Near the very end of this target's long helix sits a cysteine, followed directly by a phenylalanine: a small, soft, greasy pair that closes off a stripe made mostly of leucines and valines. The target is a DUF287 domain-containing protein from Brassica. The binder is a 91-residue minibinder whose two long helices lie along that stripe. Every structure here, and every verdict of better, worse or unchanged, is a computed estimate and not a laboratory measurement.

Target sequence: MIDEVRGKEDYDIVPVKRFFTCKNYQADGFHYRQPWVIGVQEDIECLTKRVEEAEQVIKEVPNLYKQIETLEAHVKILTGQVDNLTVQVADLEKLCFG

Starting binder: GFSKKEKKKIGRALISKVKKTYRKGMRKILKTLSKVIKSFIKIKKKAKKNEELKKKVKKIKKKIEKNIRRIKELKKRVKRLIRRIERKFLA

This is the structural model for those sequences.
């Protein structure tokens, strides 16, 4: 729970407390005479990274569905192999003891 | 009937056939199971944050667990079969 919850929020509290660590979200809002310009550019860079990350996740979801389908197919193969051996053992029992 | 020597020869042949059949089938099963387990672990990690996918993973887990139980029972059944053949043909 606790480590999983770390992905949720914790001191400051949210899981990606600082927006996926775009290094530094802001030194402080106005370390300068033109802090709004610097802050806006950093926000755009952070939002751009978040969009890129979301695009990667979106691409990954279809691939994960396909991986799940492949796994389901292999589980069906496994089930069939177990069924076949079970039948073969049952046939051997009948051969030996009628 | 068969002489005692002939019954023992038949019993050993039956045990050999059972062992060969079991080994051949179990080799295929274990190869597939290993692939299934490795794939399941990867998918479970990736699906952790998606509730719909977690439901699918849970259903797949139950199917894998059922097959593992069946494999364990099959091993016990084959051991019992060999013992029955020994009693009938080799005693």
């Amino acid at each position: 729970m606790i480590d999983e919850v770390r992905g949720k929020e914790d001191y400051d509290i949210v899981p990606v407390k600082r927006f996926f660590t775009c290094k530094n979200y802001q030194a402080d809002g106005f370390h300068y005479r033109q802090p709004w310009v610097i802050g806006v550019q950093e926000d755009i860079e952070c939002l751009t990274k978040r969009v890129e990350e979301a695009e990667q996740v979106i691409k990954e979801v279809p691939n994960l569905y396909k991986q799940i389908e492949t796994l389901e197919a292999h589980v069906k193969i496994l089930t069939g192999q177990v069924d076949n051996l079970t039948v073969q053992v049952a046939d051997l029992e009948k051969l030996c003891f009628g | 009937g068969f002489s005692k020597k002939e019954k023992k020869k038949i019993g050993r042949a039956l045990i050999s056939k059972v062992k060969k059949t079991y080994r051949k089938g179990m080799r295929k099963i274990l190869k597939t199971l290993s692939k299934v387990i490795k794939s399941f672990i990867k998918i479970k990690k990736k699906a952790k944050k998606n509730e719909e996918l977690k439901k699918k993973v849970k259903k797949i887990k139950k199917k894998i667990e059922k097959n593992i139980r069946r494999i364990k029972e099959l091993k016990k059944r084959v051991k019992r079969l060999i013992r029955r053949i020994e009693r009938k043909f080799l005693a």

The cysteine and phenylalanine are target Cys96 and Phe97. Upstream, the apolar stripe runs through Leu64, Ile68, Leu71, Val75, Leu78, Val82, Leu85, Val89 and Leu92. Charged and polar residues flank it, notably Glu72, Gln81, Asp83, Gln88 and Glu93. Each step below is compared with the template, the best design so far, which at first is the starting binder.

The first step joins two mutations in binder helix 1, Leu14Phe and Thr21Val. Leu14 packs against target Cys96, while Thr21 lies on target Gln88 and Leu92. Leu14Phe plus Thr21Val on the target: probable improvement, so the pair enters the template. Phe14 now reaches target Leu95 as well as Cys96, and Val21 keeps both of Thr21's neighbors. Binder Arg84 also gains a salt bridge with target Glu93. More apolar surface against a greasy patch is a likely reason, though the two mutations can't be separated.

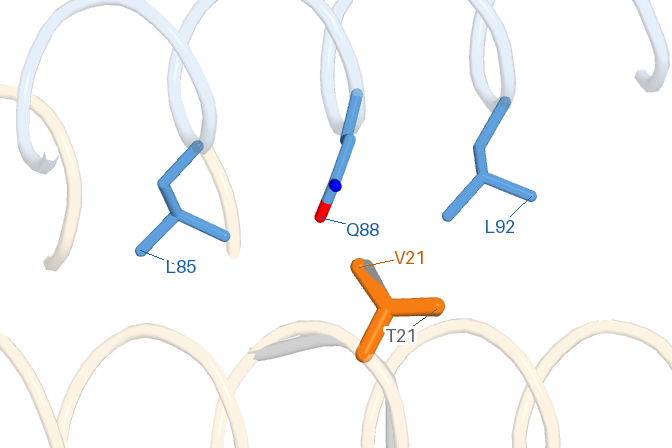
Close-up of Thr21Val, with the old side chain gray, the new one orange and target residues Leu85, Gln88 and Leu92 blue. In every panel, a dashed line is a polar contact in that particular model; the description keeps to bonds found in a majority of the models.

Next come Phe14His and Ser39Thr, both in helix 1. Phe14 rests on target Leu95 and Cys96; Ser39 only grazes target Leu71. Shown here is the binder carrying both, which is predicted to underperform the template, so neither is kept. His14 holds on to Cys96 but loses Leu95, while Thr39 gains a firmer contact with Leu71. A more polar ring among apolar neighbors probably costs more than that gain returns.

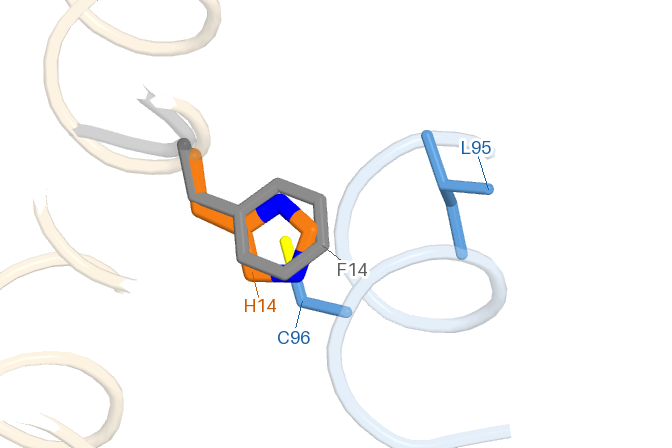
Close-up of Phe14His, with target residues Leu95 and Cys96.

Phe14Tyr is now paired with Ile60Val. Ile60, in helix 2, packs against target Leu71 and Glu72. Basically, the pair pushes predicted binding downward, and the template stands. Both new side chains touch the same target residues as the old ones, but the Arg84 salt bridge with target Glu93 disappears. That lost charge pairing may contribute, as may the hydroxyl that tyrosine brings to an apolar spot.

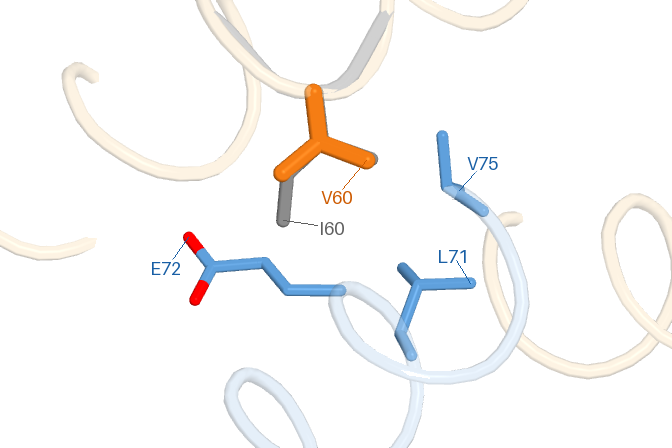
Close-up of Ile60Val, with target residues Leu71, Glu72 and Val75.

The next step changes the middle of helix 1 with Tyr22Lys and Leu33Glu. Tyr22 has only slight contact with target Leu85, whereas Leu33 packs squarely on target Leu78. What the two produce, where the target is concerned, is weaker predicted binding, and they are dropped. The binder settles in a different place, with Glu33 against target Ile44 and close to Asp43, and Lys22 on target Tyr11. Putting a negative charge where a leucine met a leucine likely undermines the original placement.

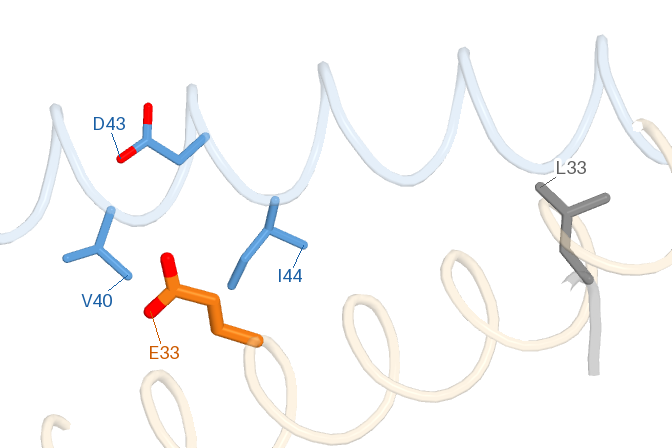
Close-up of Leu33Glu, with target residues Val40, Asp43 and Ile44.

Ile29Leu and Arg77Met follow. Ile29 packs on target Gln81, Val82 and Leu85; Arg77, in helix 2, lies over target Val89 and Ala90 and forms a salt bridge with Glu93. Ile29Leu plus Arg77Met on the target: a probable wash, and the template is unchanged. Leu29 gives up Leu85, and Met77 gives up the salt bridge, keeping only light contact with Thr86 and Val89. The contacts alone would suggest a loss, so they don't explain the tie.

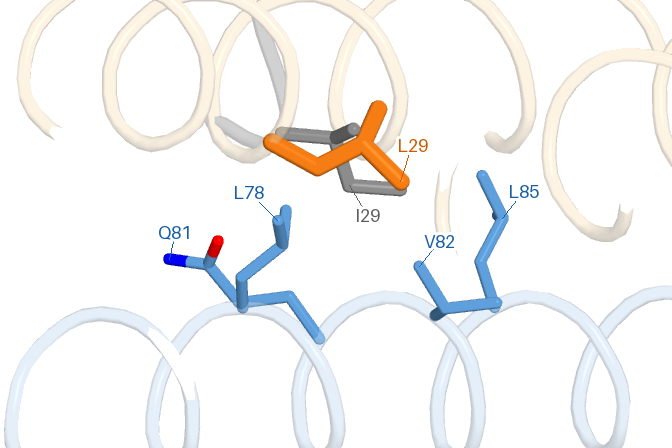
Close-up of Ile29Leu, with target residues Leu78, Gln81, Val82 and Leu85.

Two phenylalanines come next: Val36Phe in helix 1 and Leu74Phe in helix 2. Val36 packs on target Leu71, His74 and Val75, and Leu74 on target Leu85, Thr86 and Val89. Shown here is the binder carrying both, which is predicted to fall far below the template; neither is adopted. Each phenylalanine touches exactly what its predecessor did, yet Leu33, Ile64 and Arg77 lose packing on target Leu78, Val75 and Val89. The likely problem is bulk, with larger rings disturbing their neighbors' fit.

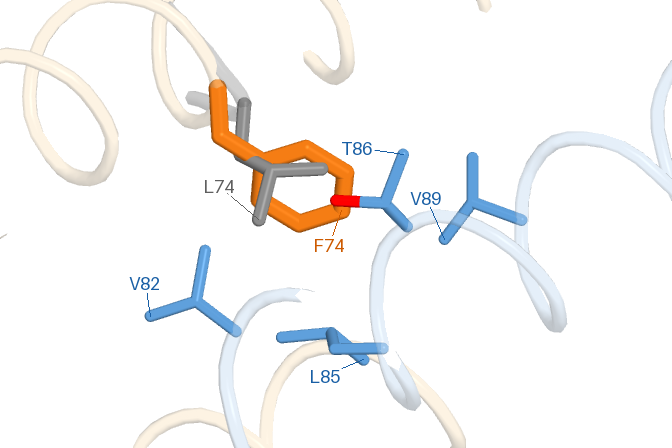
Close-up of Leu74Phe, with target residues Val82, Leu85, Thr86 and Val89.

Glu52Leu and Ile60Arg sit in helix 2. Glu52 makes light contact with target Tyr65, and Ile60 packs on target Leu71 and Glu72. Basically, this pair pushes predicted binding downward, and it is set aside. Arg60 keeps both neighbors and adds a salt bridge with Glu72, while Leu52 has no lasting target contact. The new charge pairing evidently doesn't make up for the rest, perhaps because a charged side chain suits the leucine side of this spot poorly.

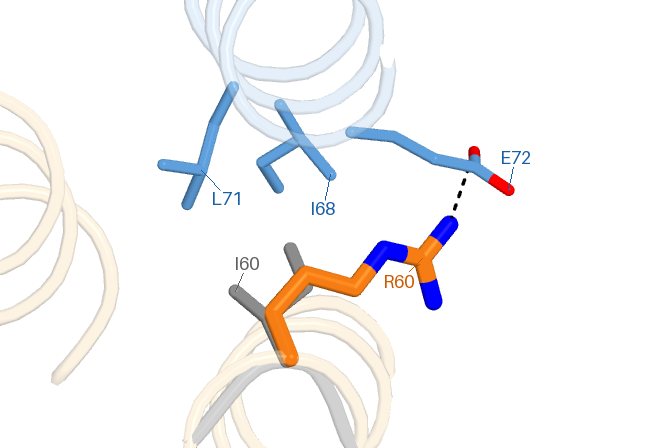
Close-up of Ile60Arg, with target residues Ile68, Leu71 and Glu72.

Leu53Tyr and Ile71Asp also fall in helix 2. Leu53 packs on target Leu64, Tyr65 and Ile68, and Ile71 on target Val82. What they produce, where the target is concerned, is essentially unaltered predicted binding, so the template stays. The binder is placed differently, with Tyr53 on target Val57 and Asp71 only skimming Val75. Because the whole arrangement moves, this tie says little about either position in the original one.

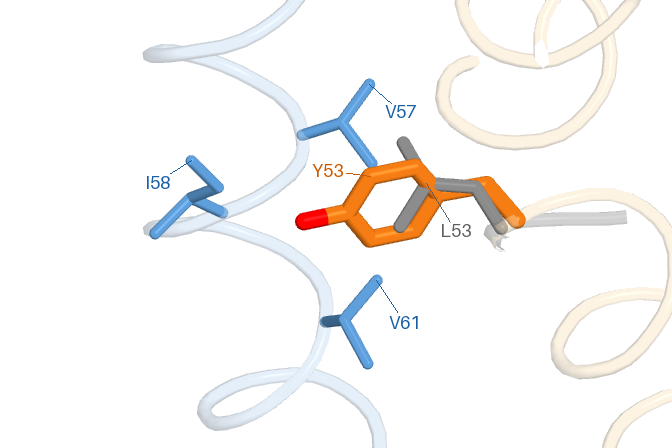
Close-up of Leu53Tyr, with target residues Val57, Ile58 and Val61.

Position 14 returns with Phe14Asn, alongside Lys79Ser. Phe14 covers target Leu95 and Cys96; Lys79 touches nothing on the target. Phe14Asn plus Lys79Ser on the target: probable impairment, and a large one, so the template holds. Asn14 reaches only Cys96, the binder shifts, and Arg84 loses its salt bridge with Glu93. A short, polar amide is a poor substitute for an aromatic ring here, which is the likelier source of the drop since Lys79 has no target contact.

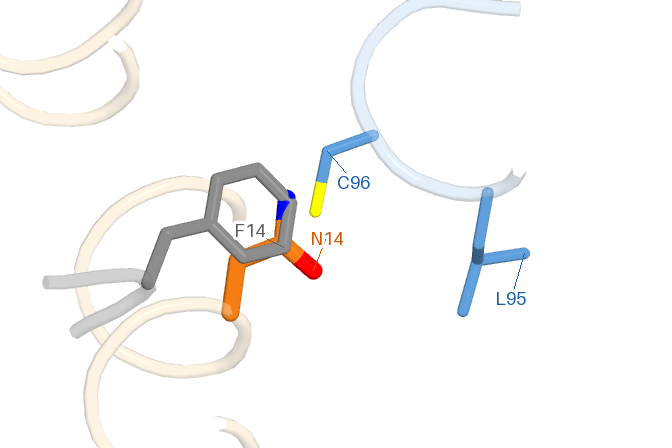
Close-up of Phe14Asn, with target residues Leu95 and Cys96.

Phe14Ala now joins Ile60Glu, replacing the ring on target Leu95 and Cys96 and the isoleucine on target Leu71 and Glu72. Shown here is the binder carrying both, which is predicted to do far worse than the template and is not kept. Ala14 scarcely meets Cys96, and Glu60 sits close to the like-charged Glu72. Lost apolar surface and charge repulsion are both plausible causes, with no way to apportion them.

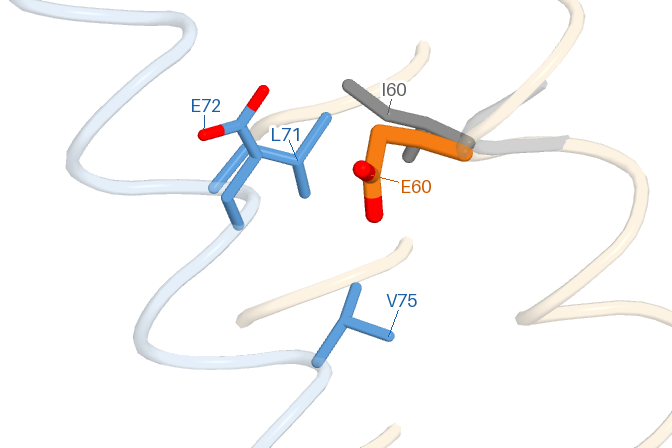
Close-up of Ile60Glu, with target residues Leu71, Glu72 and Val75.

Phe40Lys and Lys46Asn alter the far end of helix 1. Phe40 packs on target Leu71, and the chain of Lys46 lies along target Leu64. Basically, these mutations push predicted binding sharply downward, and they are discarded. The binder takes up a different placement in which Lys40 has no steady target contact and Asn46 only brushes Ile58 and Val61. Swapping an aromatic ring for a charge beside a leucine probably helps dislodge it.

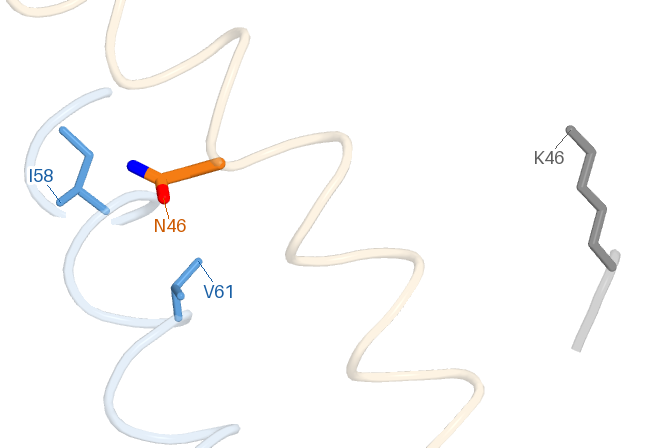
Close-up of Lys46Asn, with target residues Ile58 and Val61.

Lys75Tyr and Ile85Thr are both in helix 2. Lys75 touches nothing on the target, while Ile85 packs on target Cys96 and Phe97. What they produce, where the target is concerned, is predicted binding on a par with the template, which remains in place. Thr85 makes only faint contact with Cys96 and Phe97, but binder Phe89 now packs on Cys96, which may offset the loss.

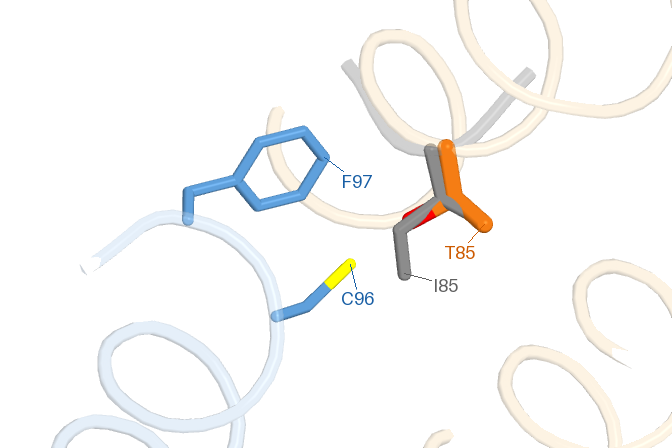
Close-up of Ile85Thr, with target residues Cys96 and Phe97.

Ile37Leu and Lys56Tyr come next. Ile37 has no steady target contact, and Lys56 lies against target Tyr65. Ile37Leu plus Lys56Tyr on the target: another probable wash, with nothing carried forward. Tyr56 trades Tyr65 for Ile68, one contact for another, which fits the flat result.

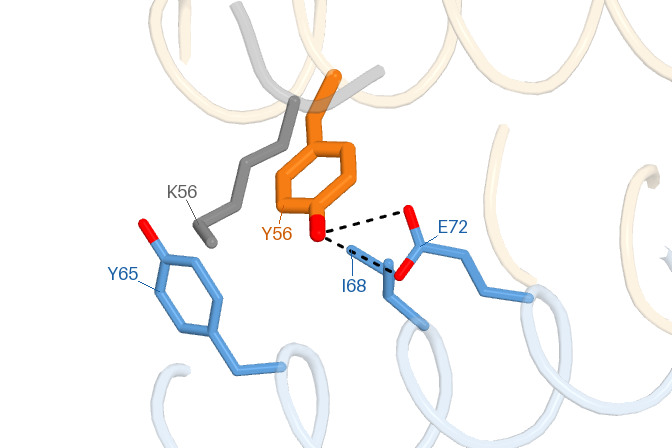
Close-up of Lys56Tyr, with target residues Tyr65, Ile68 and Glu72.

Val21Thr restores the starting residue at position 21, together with Ile85Phe. Val21 packs on target Gln88 and Leu92, Ile85 on target Cys96 and Phe97. Shown here is the binder carrying both, which is predicted to fall far short of the template, so Val21 and Ile85 stay. Both new side chains keep their predecessors' contacts, and Phe89 even gains some. Threonine's polarity beside Leu92 may hurt, but the contacts don't account for so large a drop.

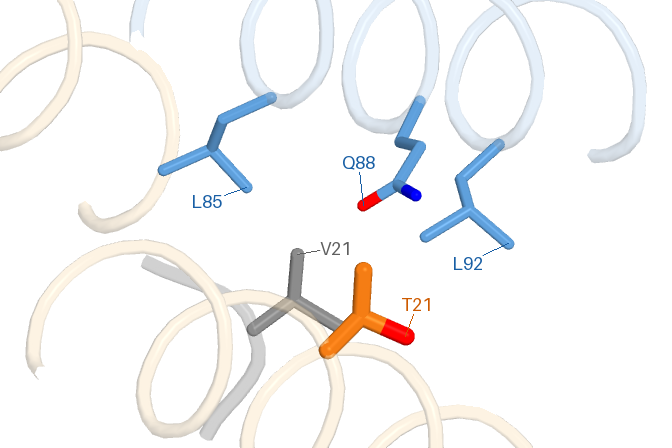
Close-up of Val21Thr, with target residues Leu85, Gln88 and Leu92.

Lys75Asn and Arg84Val follow in helix 2. Lys75 is again free of the target; Arg84 packs on target Phe97 and pairs with Glu93. Basically, the two push predicted binding downward, and the template is retained. Val84 gains packing on Cys96 while holding Phe97, but it cannot form a salt bridge with Glu93, a likely part of the cost.

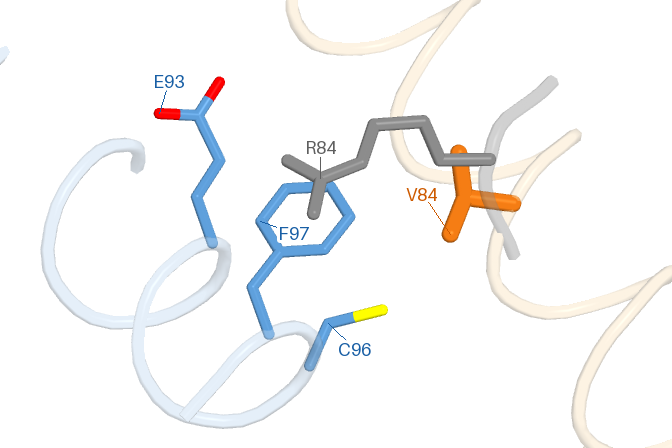
Close-up of Arg84Val, with target residues Glu93, Cys96 and Phe97.

Phe14Ile comes with Ile41Tyr. Phe14 lies on target Leu95 and Cys96, and Ile41 makes no steady target contact. What they produce, where the target is concerned, is unaltered predicted binding, and the template is kept. Ile14 gives up Leu95 but holds Cys96, and binder Lys88 gains a hydrogen bond to the backbone of Cys96. A branched apolar side chain seems able to stand in for the ring.

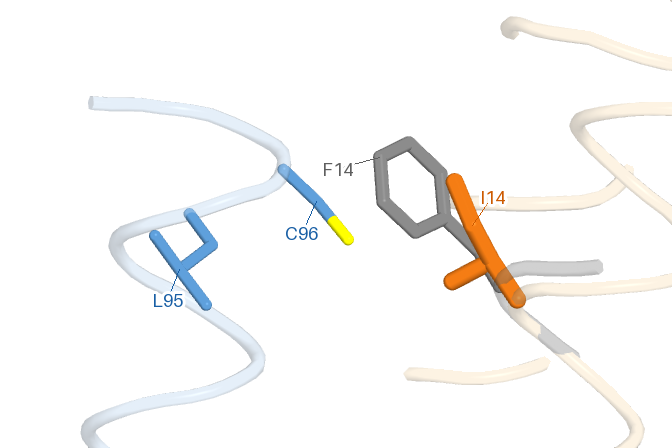
Close-up of Phe14Ile, with target residues Leu95 and Cys96.

Lys17Leu and Leu53Ala touch opposite ends of the interface. Lys17 only skims target Leu92, while Leu53 packs on target Leu64, Tyr65 and Ile68. Lys17Leu plus Leu53Ala on the target: probable improvement, and both join the template. Leu17 now packs properly on Leu92, a natural match of apolar side chains. Ala53 barely reaches its old neighbors, though binder Asn50 gains a hydrogen bond to Tyr65. The Arg84 salt bridge with Glu93 is lost, so it isn't indispensable.

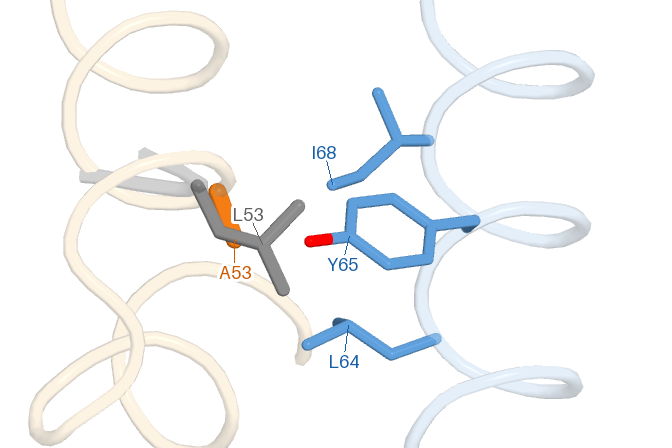
Close-up of Leu53Ala, with target residues Leu64, Tyr65 and Ile68.

That template is the best design overall, predicted to be far better than the starting binder. It carries Leu14Phe, Lys17Leu, Thr21Val and Leu53Ala.

Final binder: GFSKKEKKKIGRAFISLVKKVYRKGMRKILKTLSKVIKSFIKIKKKAKKNEEAKKKVKKIKKKIEKNIRRIKELKKRVKRLIRRIERKFLA

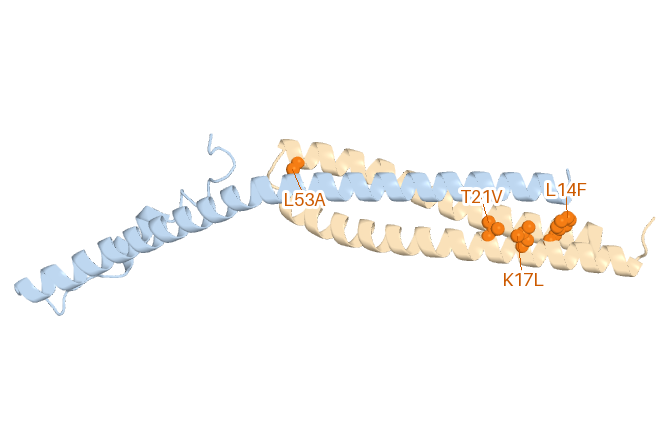
The whole final complex, with the target pale blue, the binder pale orange and the side chains that differ from the start shown as orange spheres.

What this target wants, as far as the predictions go, is a continuous apolar face on helix 1. At position 14 they favor phenylalanine or isoleucine facing Cys96; histidine, tyrosine, asparagine and alanine all appear in weaker designs, always with a second mutation. Leucine at 17 and valine at 21 suit Leu92, though each rose alongside a partner. Leu33 and Phe40 are best left apolar against Leu78 and Leu71, and extra bulk at Val36 and Leu74 is a risk.

On helix 2, isoleucine at 60 is the safest choice beside Leu71 and Glu72: valine, arginine and glutamate all sit in poorer designs, glutamate in one of the worst. Position 53 tolerates alanine, and position 85 seems to accept threonine, while phenylalanine there is doubtful. Arginines at 77 and 84 can pair with Glu93, but neither salt bridge looks essential. Arg70 with Asp83, and Asn67 with Thr79, supply polar contacts in the final model that no step tests. The predictions favor greasy, well-fitted side chains along the stripe, with charge kept to its edges and never negative beside Glu72.